The target is NADPH-dependent FMN reductase from Vibrio anguillarum.

Target sequence: MKITIVSGSQRANSQSLSVARYLESLSLDHFDTTNILDLHSLNLPFWNEWVWKQSEEWELWTPISEILKHSDAVILITPEWHGMATPALKNFLLLSTDEELAH

Starting binder sequence: QIIELSADDDDEDDLPDAAKLLLRLIKERRWKRIMIFLQYDPETGLERHRVFVNGELKMRFSLRFEDGGPVYSVRAEDDDDDQ

Here is the predicted structure of the unmutated complex.
């Protein structure tokens, strides 16, 4: 089973990343592969209705999409701001489809 | 209301810390998505975390530090209504 852990904080060295790394350390004996995506350090494009046509922006997303498509499951970690996920995590979810997060 | 667990209760119910309970949820092979909201109140120092499995709230836990070390409070949400 391959899992991907997404740290949704927009800050460097965030609590979300600390939780993600702790879960990774606990998971090593139980899963075949654990990947961490730190949204703070990734340069993801902002979603818009045409982002898939914008080849320069879409090329930033494509490698992340491939990691997610090869994952059996995903863990999303975010601080809660005003009852919501971070803007970075919301943008990540908008870039993602069922092929990445629900297959 | 959150049920608090202390170090004195470890002998009877074998309840692990909040991280071990979260690992139990992750070890369940029937999930595709877990969402963890981290919430902390700087005025009280209380951390209130919510764990959703496949879009359903399954666990809440809190962490605070006291003289004897960390104190975890855990509430499972799946006992109320699975369906």
């Amino acid at each position: 089973m391959k899992i991907t852990i997404v740290s949704g904080s927009q800050r460097a060295n965030s609590q979300s990343l600390s939780v993600a790394r702790y879960l990774e350390s606990l998971s090593l004996d139980h899963f075949d592969t654990t990947n961490i995506l730190d949204l703070h350090s990734l340069n993801l494009p902002f979603w818009n209705e045409w982002v898939w046509k914008q080849s320069e922006e879409w090329e930033l997303w494509t490698p992340i999409s491939e990691i997610l498509k090869h994952s059996d499951a995903v863990i999303l970690i975010t601080p809660e701001w005003h009852g919501m996920a971070t803007p970075a995590l919301k943008n990540f979810l908008l870039l993602s489809t069922d092929e990445e997060l629900a297959h | 209301q959150i049920i608090e667990l202390s170090a004195d209760d470890d002998d009877e119910d074998d309840l692990p810390d909040a991280a071990k309970l979260l690992l139990r949820l992750i070890k369940e092979r029937r999930w595709k998505r877990i969402m963890i909201f981290l919430q902390y109140d700087p005025e009280t120092g209380l951390e209130r975390h919510r764990v959703f499995v496949n879009g359903e709230l399954k666990m809440r836990f809190s962490l605070r530090f006291e003289d004897g070390g960390p104190v975890y409070s855990v509430r499972a949400e799946d006992d109320d209504d699975d369906q």

Every structure and every verdict on binding here comes from computer prediction, with nothing measured.

## Variant 1: Ala19Asp/Arg29Gln/Ile34Val

We begin with Ala19Asp/Arg29Gln/Ile34Val, which underperforms the starting sequence in silico. In that parent, binder Ala19 rests against target Tyr22, Arg29 against target Met1, and Ile34 against target Ile75. The variant cannot be placed reliably on the target. A charge beside the tyrosine or a smaller side chain at 34 could be responsible.

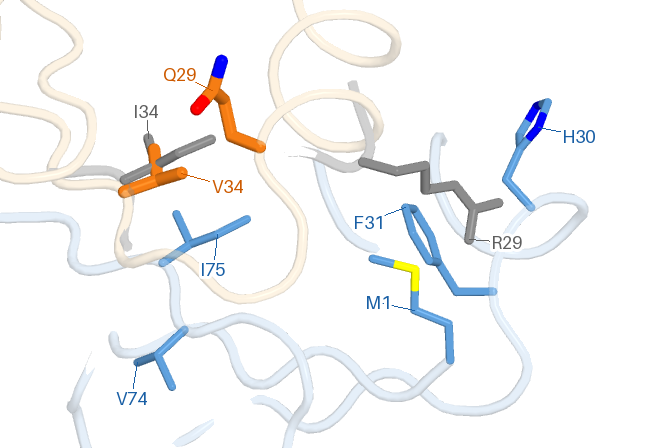
Ile34Val and Arg29Gln near target Met1, Val74 and Ile75, with old side chains gray, new ones orange and target residues blue. Here and below, any dashes link polar atoms that lie close in one sampled model; the text follows the consensus of the predictions, so the two can differ.

## Variant 2: Ile26Arg/Arg33Ala/Glu47Lys

Ile26Arg/Arg33Ala/Glu47Lys underperforms in silico. The parent's Ile26 meets target Phe31 and Ile75, its Arg33 lies along Val74 and Leu76, and its Glu47 only grazes Gln15. No dependable binding mode emerges, perhaps because arginine brings charge into a hydrophobic patch.

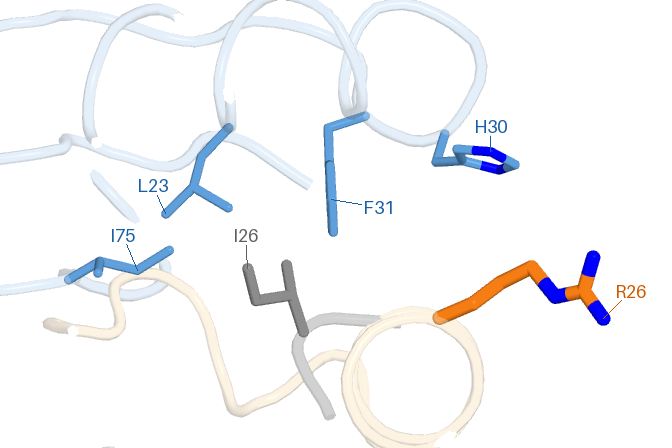
Ile26Arg, overlaid on the parent's pose, beside target Phe31 and Ile75.

## Variant 3: Leu22Phe/Leu38Pro

With Leu22Phe/Leu38Pro, the binder underperforms in silico, and its position becomes uncertain. In the parent, Leu22 touches target Leu23, while Leu38 forms backbone hydrogen bonds with target Thr78 and Glu80. Proline lacks an amide hydrogen and would probably disrupt this strand pairing, although the phenylalanine may contribute too.

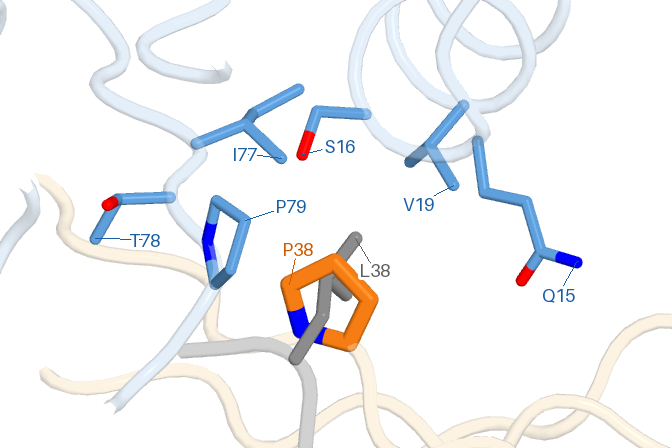
Leu38Pro among target Gln15, Ser16, Thr78 and Pro79.

## Variant 4: Ile26Val/Ile34Asn/Ile36Phe

Next comes Ile26Val/Ile34Asn/Ile36Phe, which underperforms in silico. All of these binder isoleucines contact target Ile75, and those at 34 and 36 also pair with the target's backbone from Val74 to Thr78. The variant has no trustworthy placement. Making this cluster smaller, more polar and bulkier at different points plausibly spoils its fit.

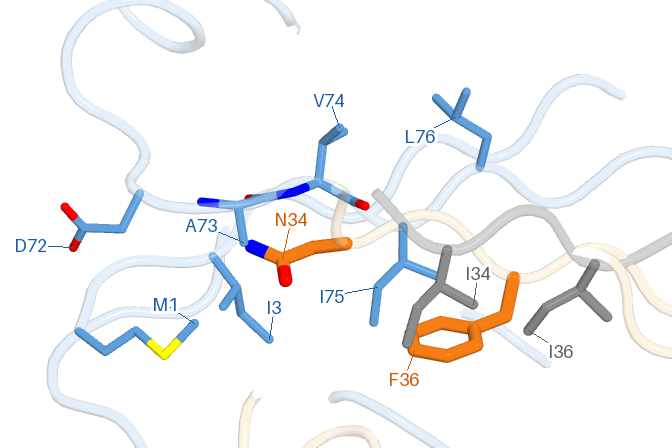
Ile36Phe and Ile34Asn, overlaid on the parent's pose, near target Val74, Ile75 and Leu76.

## Variant 5: Arg29Trp/Ile34Tyr

Arg29Trp/Ile34Tyr underperforms in silico by a wide margin. Large rings replace the binder side chains that met target Met1 and Ile75, and the model finds no convincing complex. Crowding at the paired strands is one possible explanation.

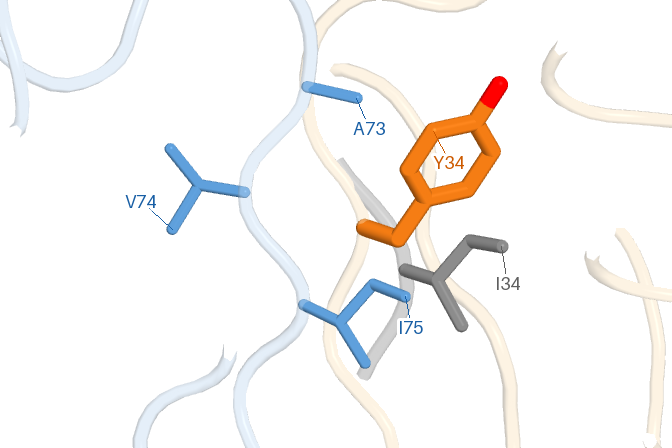
Ile34Tyr beside target Ala73, Val74 and Ile75.

## Variant 6: Arg29Asn

On its own, Arg29Asn performs much like the parent sequence in silico. Binder position 29 lets go of target Met1, and the neighboring Arg30 takes over. Binder Trp31 shifts its contacts from target Ile3, Ala73 and Val74 toward His103. Arg29 therefore seems dispensable, and we keep the parent.

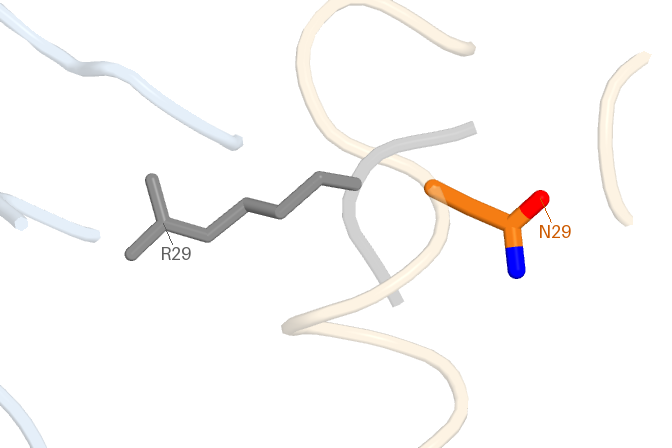
Arg29Asn, with the old binder overlaid on the new pose and no target residue near enough to draw.

## Variant 7: Trp31Leu/Ile34Gly

Trp31Leu/Ile34Gly underperforms in silico, leaving the binding mode unresolved. The parent's Trp31 covers target Met1, Ile3 and Ala73 through Ile75. Leucine offers less surface, while glycine removes the side chain at 34 and may loosen the strand. Every loss involving Ile34 includes other replacements, so its importance remains an inference.

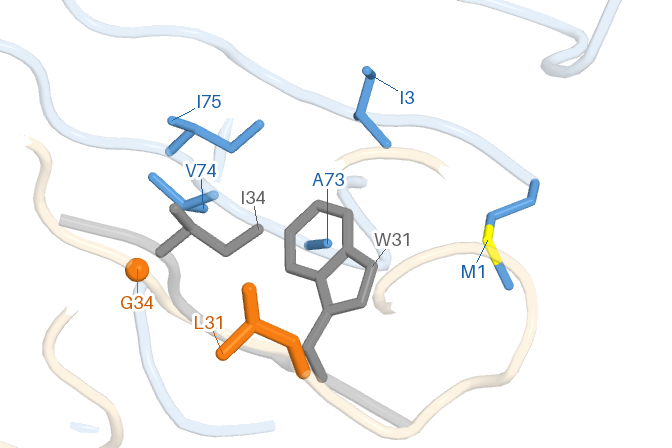
Ile34Gly and Trp31Leu facing target Met1, Ile3 and Ile75.

## Variant 8: Leu38His

The single replacement Leu38His outperforms the parent sequence in silico by a wide margin. Like leucine, the binder's histidine keeps the backbone hydrogen bonds to target Thr78 and Glu80. It gives up Val19 and Ile77, but reaches Pro79 and forms a hydrogen bond to Ser16. This partly polar site apparently rewards a hydrogen-bonding side chain, provided the strand stays paired. Farther away, binder Lys27 gains a hydrogen bond to the backbone of target His30. This becomes the parent sequence.

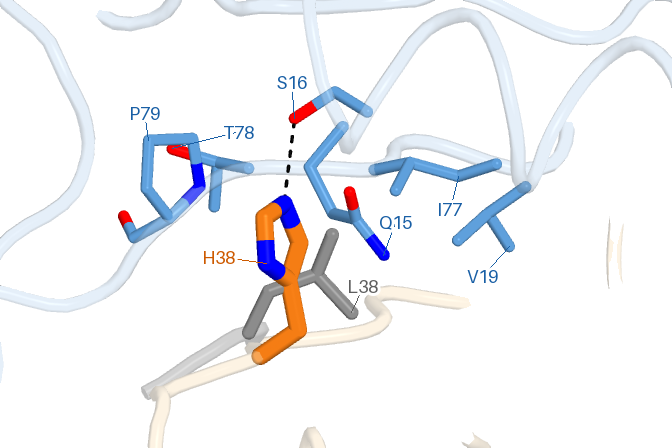
Leu38His surrounded by target Gln15, Ser16, Thr78 and Pro79.

## Variant 9: Lys20His/Leu23Phe/Asn54Arg

Lys20His/Leu23Phe/Asn54Arg outperforms the new parent in silico. Where binder Lys20 touched only target Leu26, histidine also meets Asp29 and hydrogen-bonds to His30. Binder Phe23 keeps the leucine's partners, target Leu23, Leu26, Ser27, His30 and Phe31, and may fill the space between them better. Binder Arg54 merely brushes target His103, where asparagine had no lasting contact. We cannot divide the credit, and all three are carried forward.

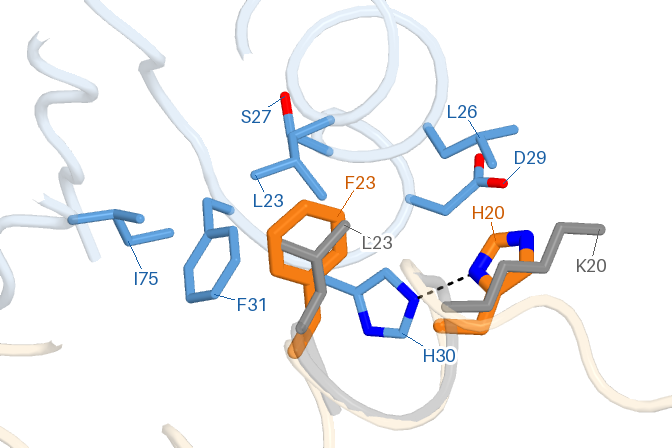
Leu23Phe and Lys20His against target Leu23, Leu26, Asp29, His30 and Phe31.

## Variant 10: Ala19Leu/Phe65Ile

With Ala19Leu/Phe65Ile, the design outperforms its parent in silico. Binder Leu19 loses alanine's backbone hydrogen bond to target Tyr22, but adds Leu23 to its contacts with Tyr22 and Leu26. At binder position 65, phenylalanine lay against target Gln15, Ser18 and Val19. Isoleucine retains Ser18 and Val19, reaches Tyr22, and hydrogen-bonds to Gln15 through its backbone. Together, the branched side chains probably fit this helix face more closely. Both join the parent sequence.

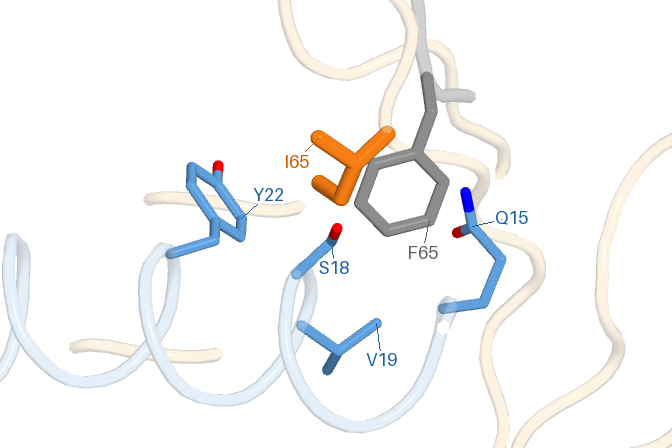
Phe65Ile beside target Gln15, Ser18, Val19 and Tyr22.

## Variant 11: His20Asn/Lys32Arg/Pro70Arg

His20Asn/Lys32Arg/Pro70Arg underperforms in silico. Binder Asn20 preserves the hydrogen bond to target His30 but loses Leu26 and Asp29. Arg32 stays paired with target Val74 while dropping lysine's links to Ser71 and Ala102. Binder Pro70 lay against target Tyr22, a contact that arginine abandons and binder Leu63 also loses. Thinner coverage of the target helix may explain the decline.

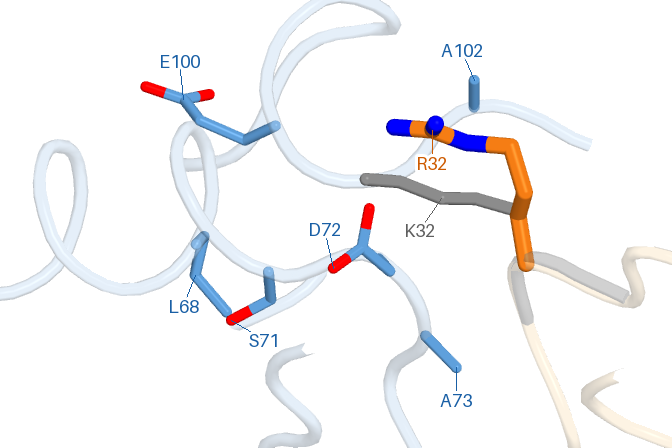
Lys32Arg near target Ser71, Asp72 and Ala102.

## Variant 12: Arg33Gln

Arg33Gln is level with the parent sequence in silico. The binder's glutamine still touches target Leu76, and adds Leu101 and a hydrogen bond to the backbone of Ala102. These extra contacts bring no predicted advantage, so Arg33 stays.

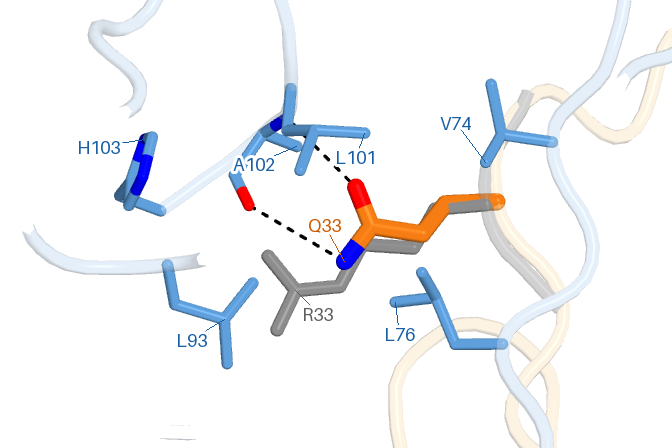
Arg33Gln beside target Leu76, Leu101 and Ala102.

## Variant 13: Lys32Arg

Taken alone, Lys32Arg roughly matches the parent in silico and is not retained. The binder loses its hydrogen bond to target Ser71 but keeps the Val74 pairing and the Ala102 contact. This suggests that the loss in variant 11 owes more to positions 20 or 70.

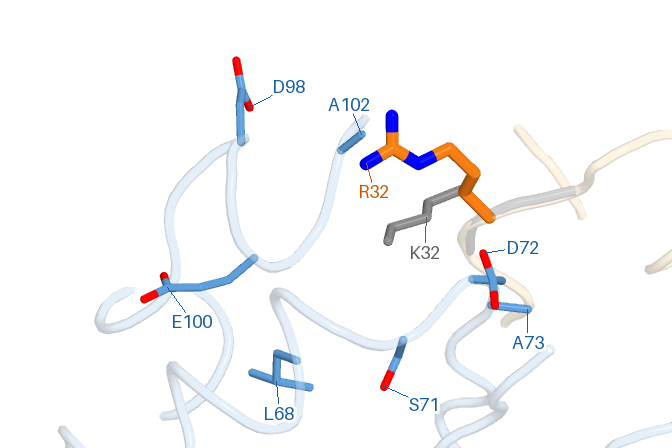
Lys32Arg alongside target Ser71, Glu100 and Ala102.

## Variant 14: Met35Glu

Met35Glu makes little difference in silico. Binder Met35 lies against target Leu76 and Leu89, whereas glutamate only skims Leu76. Binder Arg33 gains a hydrogen bond to the backbone of target Ala102. Either that compensates, or the methionine contributes little. The parent stands.

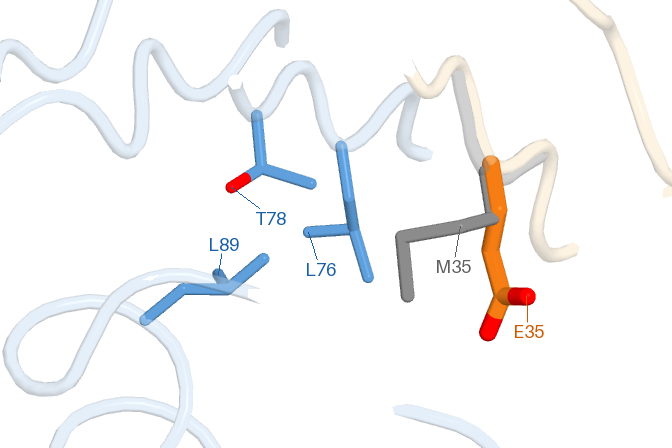
Met35Glu near target Leu76, Thr78 and Leu89.

## Variant 15: Ile65Tyr

Ile65Tyr underperforms the parent sequence in silico. The binder's tyrosine touches only target Gln15, giving up Ser18, Val19, Tyr22 and the backbone hydrogen bond. Nearby, binder Leu63 loses target Val19. Since an earlier gain included removing phenylalanine here, a compact branched side chain seems to suit this spot better than an aromatic ring.

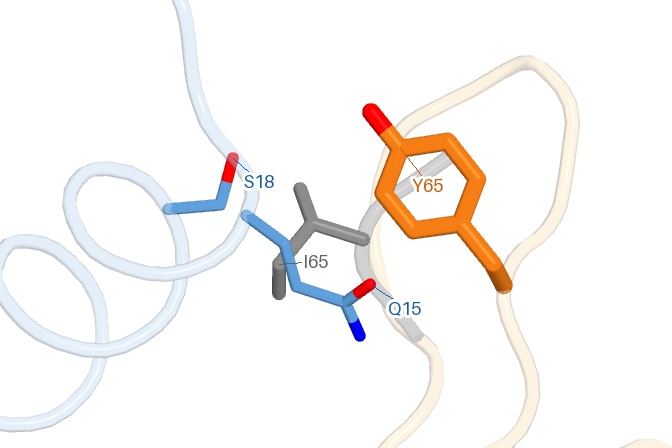
Ile65Tyr near target Gln15 and Ser18, with the old binder overlaid on the new pose.

## Variant 16: Ala7Glu/Lys32Arg

For Ala7Glu/Lys32Arg, the result in silico is about even. Binder position 7 has no persistent target contact before or after. Arg32 loses target Ala102 but hydrogen-bonds to the backbones of Leu68 and Glu100 as well as Ser71. With no predicted gain, neither replacement is kept.

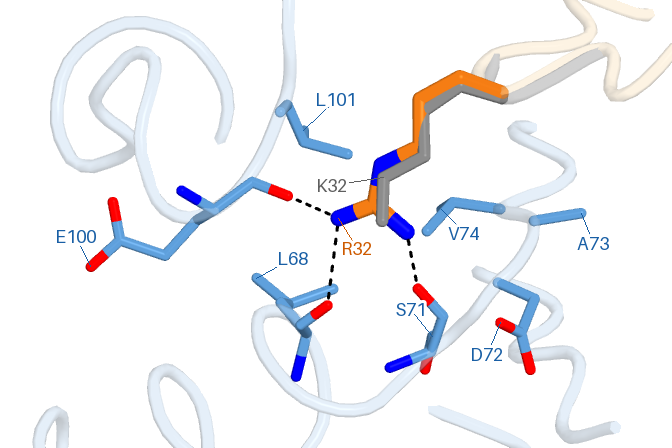
Lys32Arg among target Leu68, Ser71, Val74 and Glu100.

## Variant 17: Lys32Arg/Met35Glu

Combining Lys32Arg/Met35Glu leaves performance in silico essentially unchanged. Binder Arg32 retains only the backbone pairing with target Val74, and Glu35 sheds target Leu89 and most of its contact with Leu76. Both side chains appear to be peripheral, and we stay with the parent.

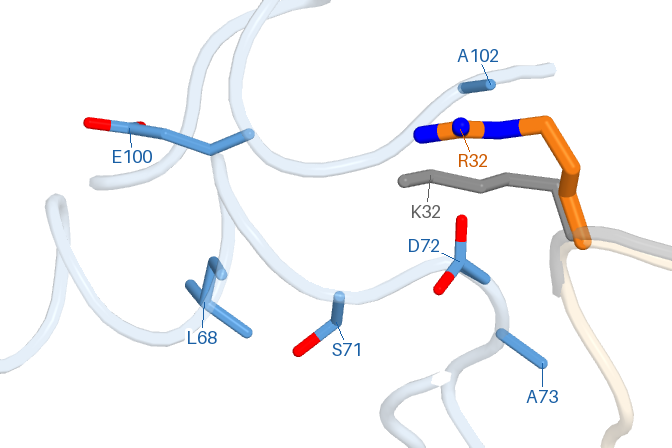
Lys32Arg close to target Ser71, Ala73 and Ala102.

## Variant 18: Asp9Pro/Lys32Arg

Asp9Pro/Lys32Arg is on a par with the parent in silico and is set aside. Binder position 9, in a loop, makes no sustained target contact either way. Arg32 trades target Ala102 for a hydrogen bond to the backbone of Glu100. Its side-chain partners vary between models, while the Val74 pairing persists.

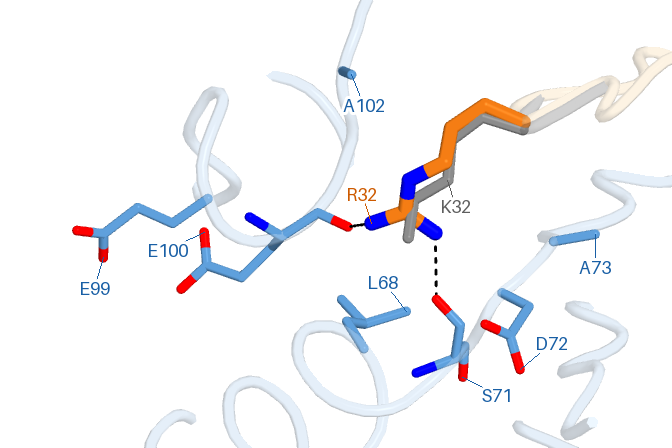
Lys32Arg next to target Ser71, Glu100 and Ala102.

## Variant 19: Met35Asp/Gln39Arg

Met35Asp/Gln39Arg performs comparably to the parent in silico and is not adopted. Like glutamate, binder Asp35 loses target Leu89 and scarcely reaches Leu76. Binder position 39 only grazes target Glu80 as either residue, so the added positive charge yields no salt bridge there.

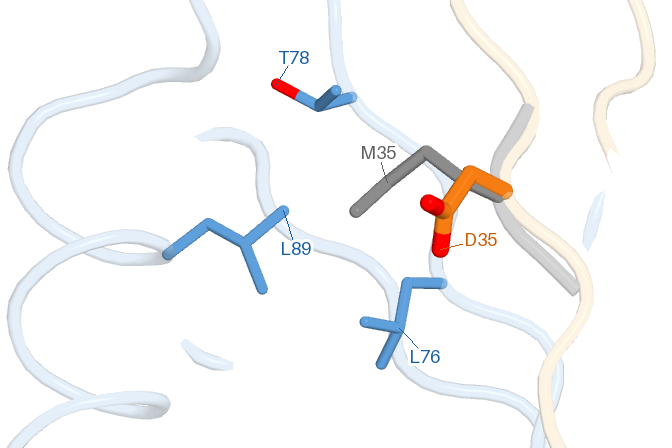
Met35Asp facing target Leu76, Thr78 and Leu89.

## What the target asks of a binder

The best design overall is variant 10, which carries Ala19Leu/Lys20His/Leu23Phe/Leu38His/Asn54Arg/Phe65Ile. It far outperforms the starting sequence in silico, and its interface is predicted with confidence.

Final binder sequence: QIIELSADDDDEDDLPDALHLLFRLIKERRWKRIMIFHQYDPETGLERHRVFVRGELKMRFSLRIEDGGPVYSVRAEDDDDDQ

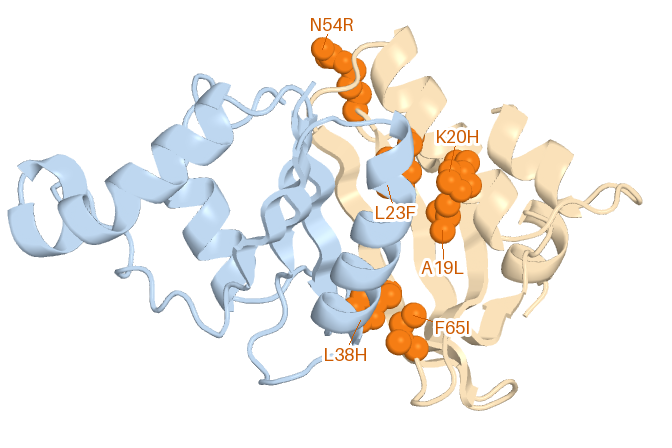
The whole final complex, with the target pale blue, the binder pale orange and side chains that differ from the start as orange spheres.

The predictions favor a binder whose residues 32 to 38 pair with the target's backbone from Val74 to Glu80. Along that stretch, they favor isoleucines at 34 and 36 against target Ile75 and Ile77, and histidine at 38 hydrogen-bonding to target Ser16, the only improvement traced to a single replacement. Binder Phe37 and Arg50 stay throughout, the latter forming a salt bridge with target Glu80 in the final model.

They also favor hydrophobic coverage of the target helix around Val19, Tyr22, Leu23 and Leu26. Binder Leu19, Leu63, Ile65 and Pro70 supply this, with aromatic Phe23 extending to target Phe31 and Ile75, and His20 hydrogen-bonding to target His30. Binder positions 29, 32, 33 and 35 tolerate some polar or charged alternatives without predicted gain.

The predictions argue against tyrosine at binder position 65. Less directly, because the replacements came in groups, they discourage proline at 38, disturbing the isoleucines at 26, 34 and 36, and putting charge at 19 or 70 beside target Tyr22.